The surface this nanobody covers is one face of a helix and the strands beside it, where greasy side chains lie next to a run of acidic ones. It belongs to a DUF5753 domain-containing protein from Actinomadura.

The target sequence: MSAATKTATAKTCPAWCAGDHADSADYRHHQGRGITPTFGLYASISWSEPLTATARAMDAGPKVFFKVGDGSLSLTAQQATDLAEVMEELERDDAAGLLRDMVARIERAS

The starting nanobody: DVQLVESGGGLVQPGGSLRLSCAASESIAGIFLMAWYRQGPGEQRELVAVIADDGQTLYADSVKGRFTISRDNAKNMVYLLMSNLRPEDTAVYYCNRPFHEPWGQGTQVTVSS

Predicted complex (target, then binder):
């Protein structure tokens, strides 16, 4: 029976990864630090890195978890970019900036 | 690309209500964001409301609490319920994916006493 104890130091971690992983047979789960620039906004990045060929076929890449007010969304990098543009049009530059920051972190690690 | 046909506009008095409809020529079920825009006389087109494929909504501050966007993916329809209308809501209203062309003809909303 495996223990859930981790001191993760992997050279293959995305730069945004906080270093703690929860692994399964098929996936290594990366989680970045959540960012809350102001009340009512939150984002973090996660990625279920595939460890098998079957899992790699299903890989959608890193996701941005994004909360604004009462709503939350799990976004691809492209969806986060699209939403940031919408937030700019709605004059919510704080939300747009958070989304663009998350996308930039994903893109730097790829 | 997707053809979009807006309808439901008209002349209404201040404080009145209208429901706009947008019929899409293709499935919208796989489209992440659908939106309503409006363009007043001599103005640039501006974003009014957005709805994601999971039903989450976002609104311009000028319409929050008065307008409700919704979508029916099974019917390929997007709606805008407008309440407590004001003269400054007078515009041609357009439905589209954000930042996509082409635009439909739009539907005119005129709020006047």
């Amino acid at each position: 029976m495996s223990a859930a104890t981790k001191t993760a130091t992997a050279k293959t971690c995305p730069a945004w990864c906080a270093g703690d992983h929860a692994d399964s047979a098929d996936y290594r789960h990366h989680q970045g630090r959540g960012i809350t620039p102001t009340f009512g906004l939150y984002a973090s990045i996660s990625w279920s890195e595939p460890l098998t060929a079957t899992a790699r076929a299903m890989d959608a890449g890193p996701k941005v978890f994004f909360k604004v007010g009462d709503g939350s969304l799990s976004l691809t990098a492209q969806q986060a970019t699209d939403l940031a543009e919408v937030m700019e049009e709605l004059e919510r530059d704080d939300a747009a900036g958070l989304l663009r920051d998350m996308v930039a972190r994903i893109e730097r690690a790829s | 690309d997707v053809q979009l046909v807006e309808s439901g506009g008209g002349l209404v008095q201040p404080g009145g209500s209208l429901r706009l409809s947008c019929a899409a020529s293709e499935s919208i079920a796989g489209i992440f964001l659908m939106a309503w825009y409006r363009q007043g006389p001599g103005e640039q087109r501006e974003l009014v409301a957005v709805i994601a494929d999971d039903g989450q909504t976002l609104y311009a501050d000028s319409v929050k609490g008065r307008f409700t966007i919704s979508r029916d993916n099974a019917k390929n329809m997007v709606y805008l319920l407008m309440s407590n209308l004001r003269p400054e809501d007078t515009a041609v209203y357009y439905c589209n994916r954000p930042f996509h062309e082409p635009w439909g003809q739009g539907t005119q909303v005129t709020v006047s006493s």

Numbering runs sequentially along each chain and follows no antibody scheme. Every structure and outcome here is a computed view of the interface, not a laboratory measurement.

At the start, the binder's F32 in CDR1 rests against target L75 and Q79. In CDR2, V50, Q56 and L58 meet target V86, L73 and M87, respectively. In CDR3, P98 lies on target V86, and F99 on E85 and E89. From the framework, Y37 hydrogen-bonds to target E89, while L47 covers E89 and L90. Each variant is made from the best design so far, called the parent, and compared with it.

Which better describes F32Q+L33K: a stronger binder than the parent, or a weaker one? A far weaker one, by prediction. In the parent, F32 sits on target L75 and Q79, and its CDR1 neighbor L33 grazes target D82 and V86. With both made polar, the binder has no reliable placement. Lost hydrophobic contact is a plausible cause, though neither mutation can be blamed alone.

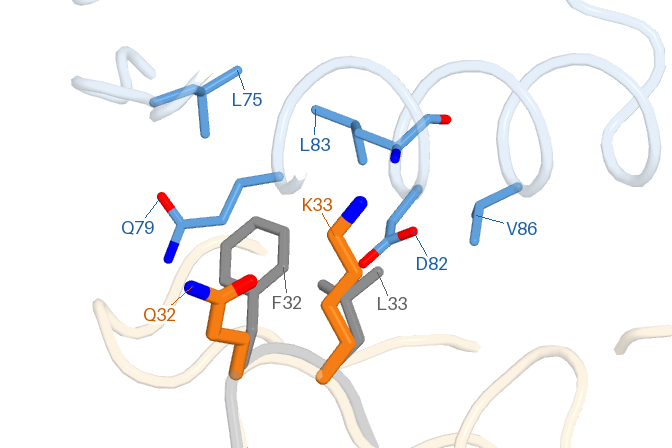
F32Q+L33K laid onto the parent's pose, with old side chains gray, new ones orange, and target L75, Q79, D82, L83 and V86 blue. Each close-up shows one of several predicted models, with close polar atoms joined by dashes; the description keeps to bonds found in a majority of the models.

What is the call on F99T: keep, cut, or indifferent? Keep; predicted binding improves. The CDR3 phenylalanine lies against target E85 and E89, whereas threonine touches only E85, and binder Q56 gains a hydrogen bond to the backbone of target S72. A small polar group may suit this acidic stretch better than a greasy ring. This variant becomes the parent.

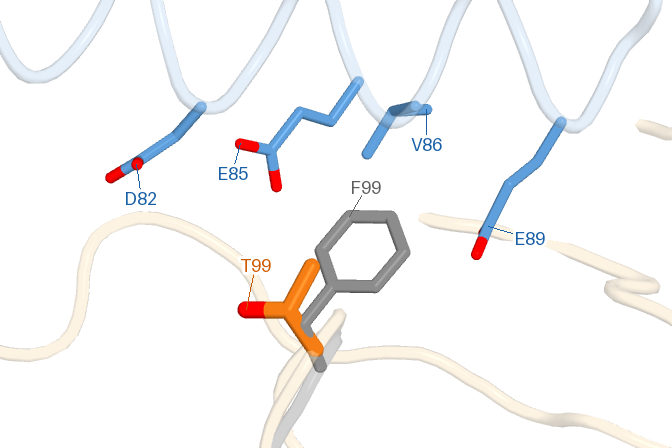
F99T beside target D82, E85, V86 and E89.

Would L33E+Y59N tighten or loosen the grip on the target? Loosen it greatly, the prediction says. The parent's L33 leans on target D82, and the backbone of Y59 in CDR2 hydrogen-bonds to target R92. The variant finds no dependable pose. Glutamate beside D82 could be repelled, but Y59N may share the responsibility.

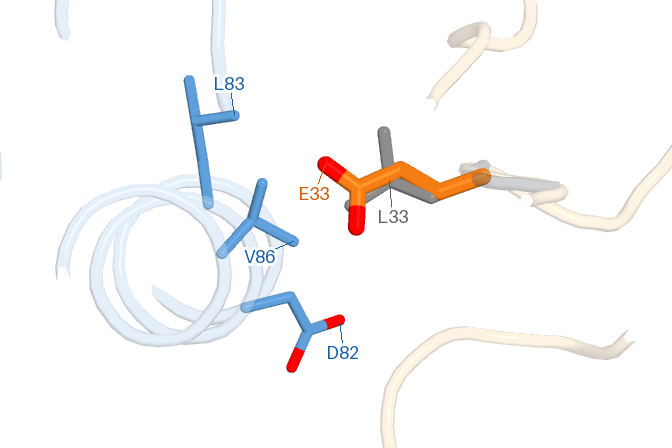
L33E laid onto the parent's pose, near target D82, L83 and V86.

Would the L33N variant bind more weakly than the parent, or more strongly? Much more weakly, as modelled. Replacing only the leucine that rests on target D82 is enough to leave the pose uncertain. Asparagine is uncharged and close to leucine in size, which suggests that the position needs nonpolar character despite the nearby acid.

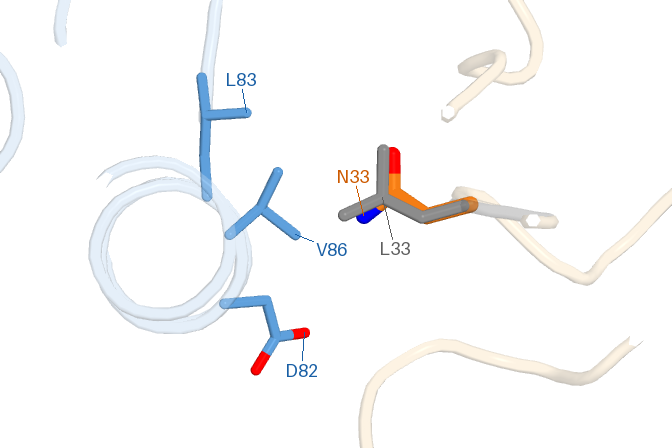
L33N laid onto the parent's pose, with target D82, L83 and V86.

Is D54F better described as a stronger binder or a weaker one? Neither; it is predicted to bind about as well as the parent, which stays. In CDR2, D54 only brushes target S72 and L73, and phenylalanine likewise just skims L73. The ring probably buries too little surface here to matter.

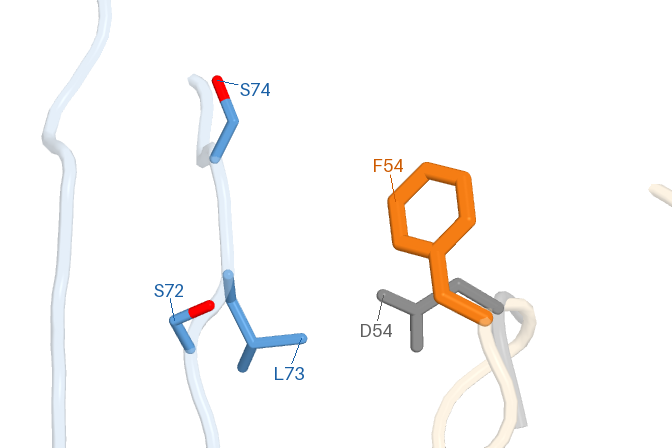
D54F near target S72, L73 and S74.

Should F32Y be kept or cut, or does it make no difference? Cut; predicted binding worsens. The parent's F32 contacts target L75, Q79 and D82. Tyrosine keeps L75 and Q79, reaches target S74 and hydrogen-bonds to its backbone, but the pose shifts. Binder T99 picks up target D82, while binder L33 loses D82, V50 loses target V86, and Q56 loses its bond to target S72. Accommodating the hydroxyl seems to cost more than the new bond returns.

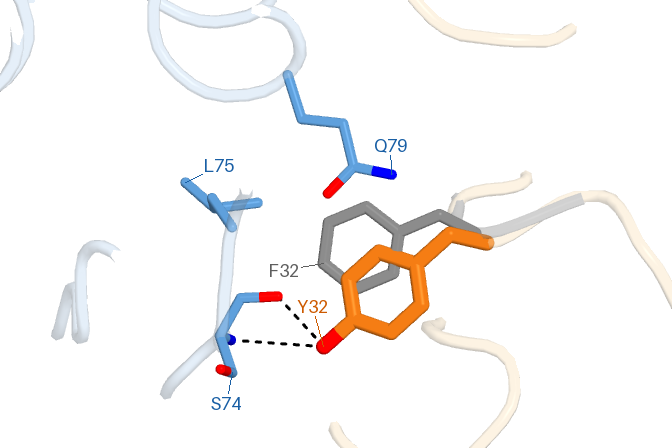
F32Y with the parent laid onto the new pose, beside target S74, L75 and Q79.

Does F32D+A52S tighten the hold or loosen it? It loosens the predicted hold severely. The parent's F32 covers target L75, Q79 and D82, while A52 in CDR2 scarcely reaches target L73. The variant cannot be placed with confidence. Trading the ring for a negative charge near D82 is the likelier cause, although the pair does not separate the two effects.

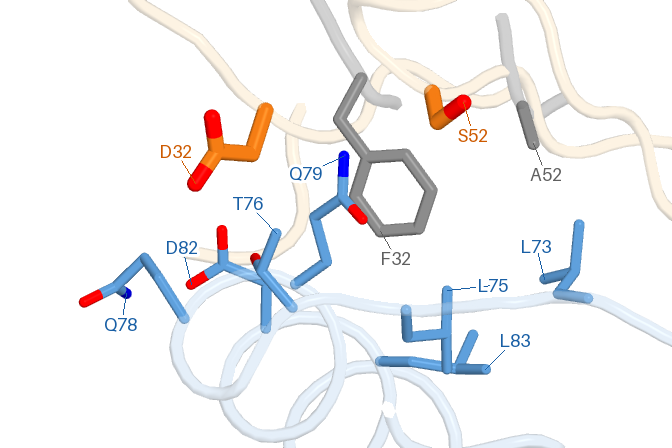
F32D+A52S with target L73, L75, Q79, D82 and L83.

Would F32V bind the target more weakly or more strongly? Far more weakly, by computation. The ring's contacts with target L75, Q79 and D82 give way to an unsettled pose. Valine is still hydrophobic, so greasiness alone appears insufficient; its short, branched side chain may lack the reach and breadth of phenylalanine.

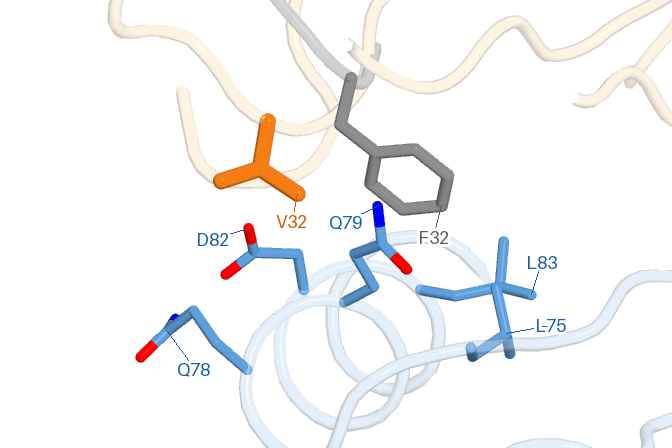
F32V beside target L75, Q78, Q79, D82 and L83.

Which fits A52T+D54E, a stronger binder or a weaker one? A stronger predicted binder. Threonine at binder position 52 only grazes target L73, as alanine does, and E54 has no steady contact where D54 brushes target S72 and L73. These contacts do not explain the gain, and neither mutation can claim it alone. Both join F99T in the parent.

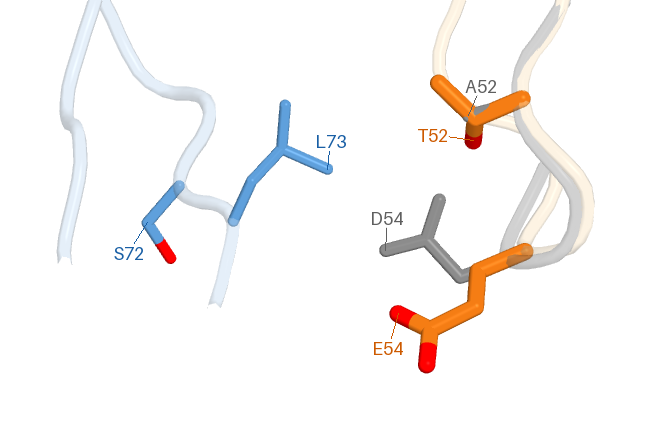
A52T+D54E near target S72 and L73.

Keep, cut, or indifferent: where does Q56R+Y59H fall? Cut; predicted binding worsens sharply. Arginine retains glutamine's contact with target L73 and adds G71. At binder position 59, the backbone hydrogen bond to target R92 disappears, and histidine merely skims target L90. That lost bond or the new charge beside a greasy strand could be responsible.

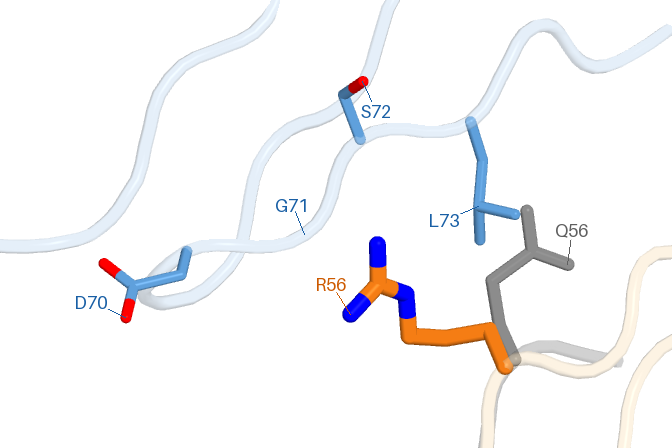
Q56R with target D70, G71, S72 and L73.

Would V50I tighten or loosen the grip? Loosen it, and by a large predicted margin. Both valine and isoleucine at this CDR2 position press against target V86, and binder T52 even gains firmer contact with target L73. The contacts leave the loss unexplained, though there may be little room for an extra carbon against the helix.

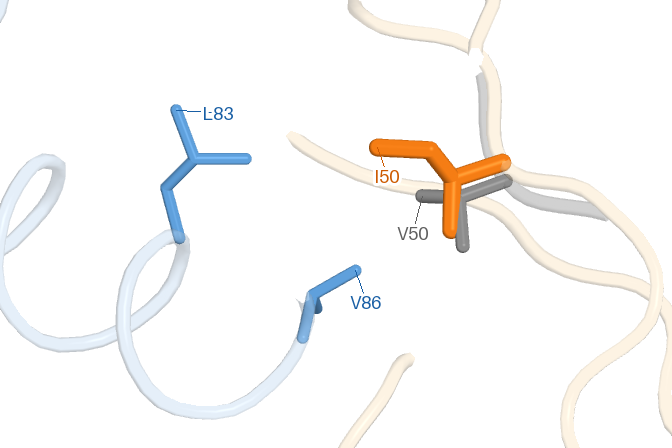
V50I beside target L83 and V86.

Would the L58A variant bind more weakly than the parent, or more strongly? Probably neither; the predictions are roughly equal, and the parent stays. Leucine rests on target M87, whereas alanine only brushes M87 and L90, and binder Y37 loses its hydrogen bond to target E89. Neither the larger side chain nor that bond appears essential in this setting.

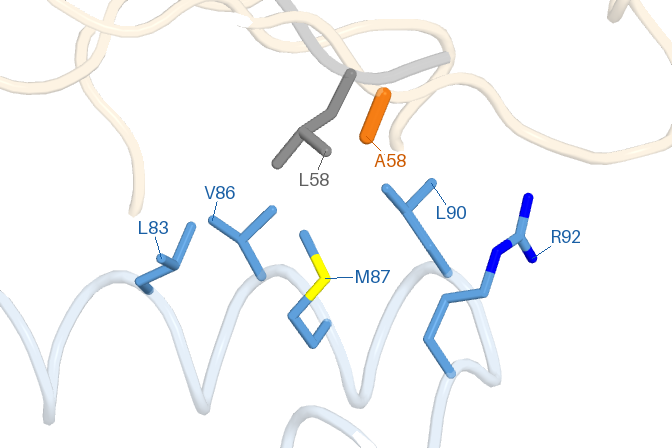
L58A with target L83, V86, M87, L90 and R92.

Does F32L make a stronger binder or a weaker one? A much weaker one, as predicted. Where phenylalanine sits on target L75 and Q79, leucine yields no trustworthy pose. Since leucine supplies considerable nonpolar bulk, the result points to the flat aromatic shape as the useful feature.

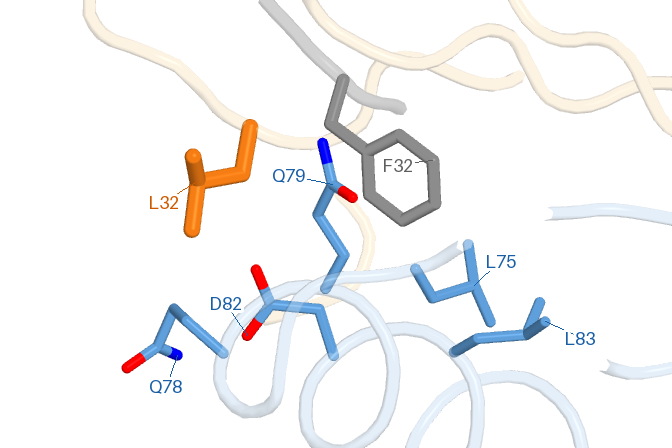
F32L near target L75, Q78, Q79, D82 and L83.

What is the call on L33S+L58I: keep, cut, or indifferent? Cut; expected binding falls steeply. The parent's L33 and L58 touch target D82 and M87, respectively, and the variant has no secure placement. Serine is the main suspect, because position 58 tolerates alanine while position 33 fares badly with polar asparagine. An effect of isoleucine's branching cannot be excluded.

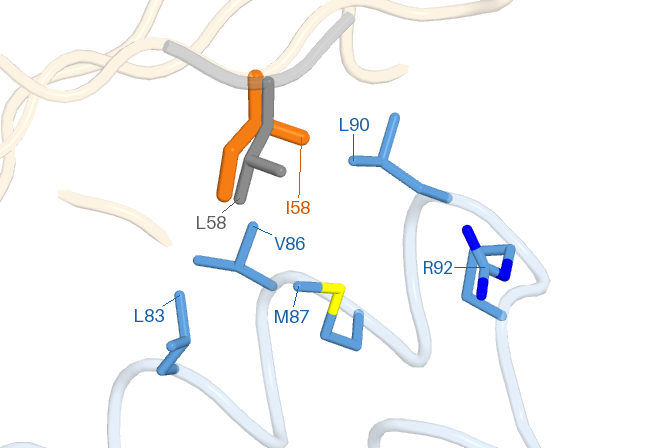
L58I beside target L83, V86, M87, L90 and R92.

Would L33Y+V50L tighten or loosen the hold on the target? Loosen it, according to the prediction. Tyrosine trades target D82 for L75 and Q79, hydrogen-bonding to the Q79 backbone, while L50 leaves target V86 and just reaches L83. The pose shifts: binder L58 moves from target M87 to V68, and binder Y37 and L47 both lose target E89. The larger side chains may together push the binder out of register with the helix.

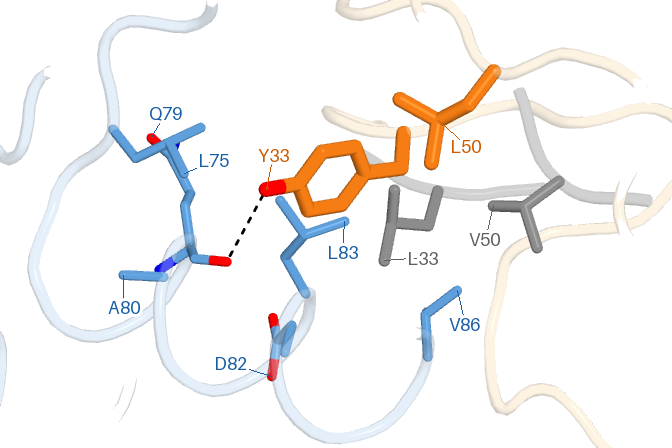
L33Y+V50L with target L75, Q79, D82, L83 and V86.

Would Q56F bind more weakly than the parent, or more strongly? More strongly, as modelled. Glutamine lies against target L73, while phenylalanine spreads across V68, G71 and L73. The ring probably suits this strand surface because valine and leucine offer nonpolar partners and glycine leaves room to approach. Q56F is carried into the parent.

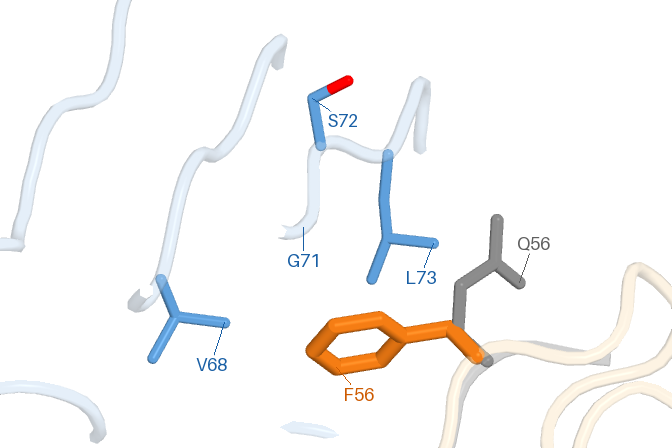
Q56F beside target V68, G71, S72 and L73.

Which better describes F32A, a stronger binder or a weaker one? A far weaker one, by prediction. Alanine keeps phenylalanine's contact with target Q79 but loses L75. Binder T52 settles against target L73, while binder Y37 loses its bond to target E89. Removing the ring likely leaves a hydrophobic patch poorly covered.

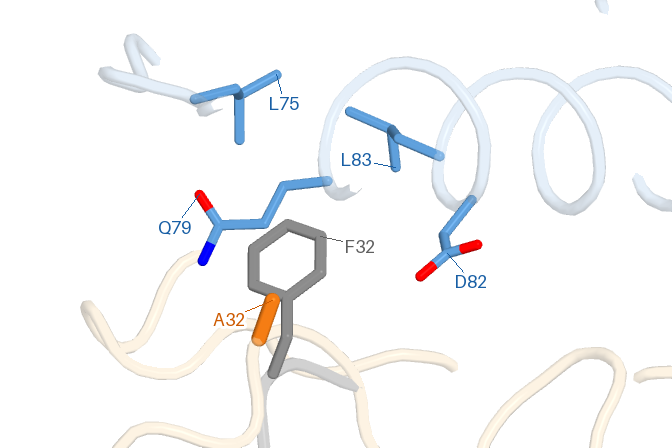
F32A near target L75, Q79, D82 and L83.

The best design overall is A52T+D54E+Q56F+F99T, which has a confidently modelled interface and is predicted to bind far better than the start.

Its sequence: DVQLVESGGGLVQPGGSLRLSCAASESIAGIFLMAWYRQGPGEQRELVAVITDEGFTLYADSVKGRFTISRDNAKNMVYLLMSNLRPEDTAVYYCNRPTHEPWGQGTQVTVSS

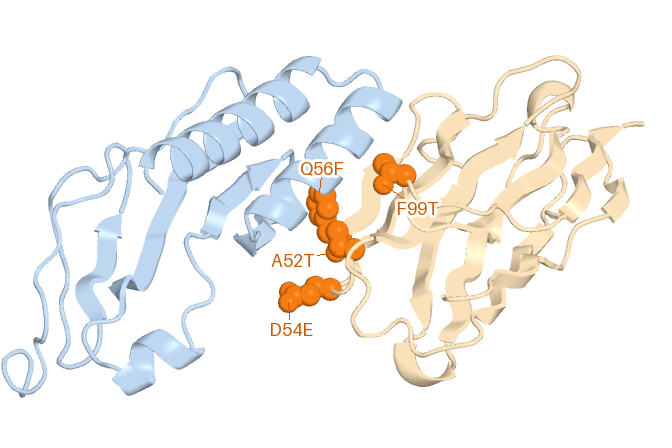
The whole final complex, with the target pale blue, the binder pale orange, and side chains that differ from the start as orange spheres.

Against this target, the predictions favor closely fitted nonpolar side chains at the center of the interface. Binder position 32 prefers phenylalanine over target L75 and Q79, with even tyrosine falling short. Position 33 prefers leucine against target D82 and L83, and position 50 prefers valine against target V86. Toward the edges, the predictions favor an aromatic ring at binder position 56, across target V68, G71 and L73, and a small polar threonine at 99, beside target E85. The binder's T52 and E54 help as a pair, for reasons the contacts do not reveal.

Around these, binder L47, L58 and P98 cover the helix, Y37 hydrogen-bonds to target E89, and target R92 meets the binder's Y59 backbone and forms a salt bridge with its D61, though the like charge of binder K64 lies close by. Of these supporting positions, only 58 is varied alone, and it tolerates alanine.

The predictions argue against shrinking the ring at binder position 32, placing polar or charged groups at 32 or 33, and enlarging 50. They also give little reason to chase a new hydrogen bond when it comes with a shifted pose and the loss of existing packing.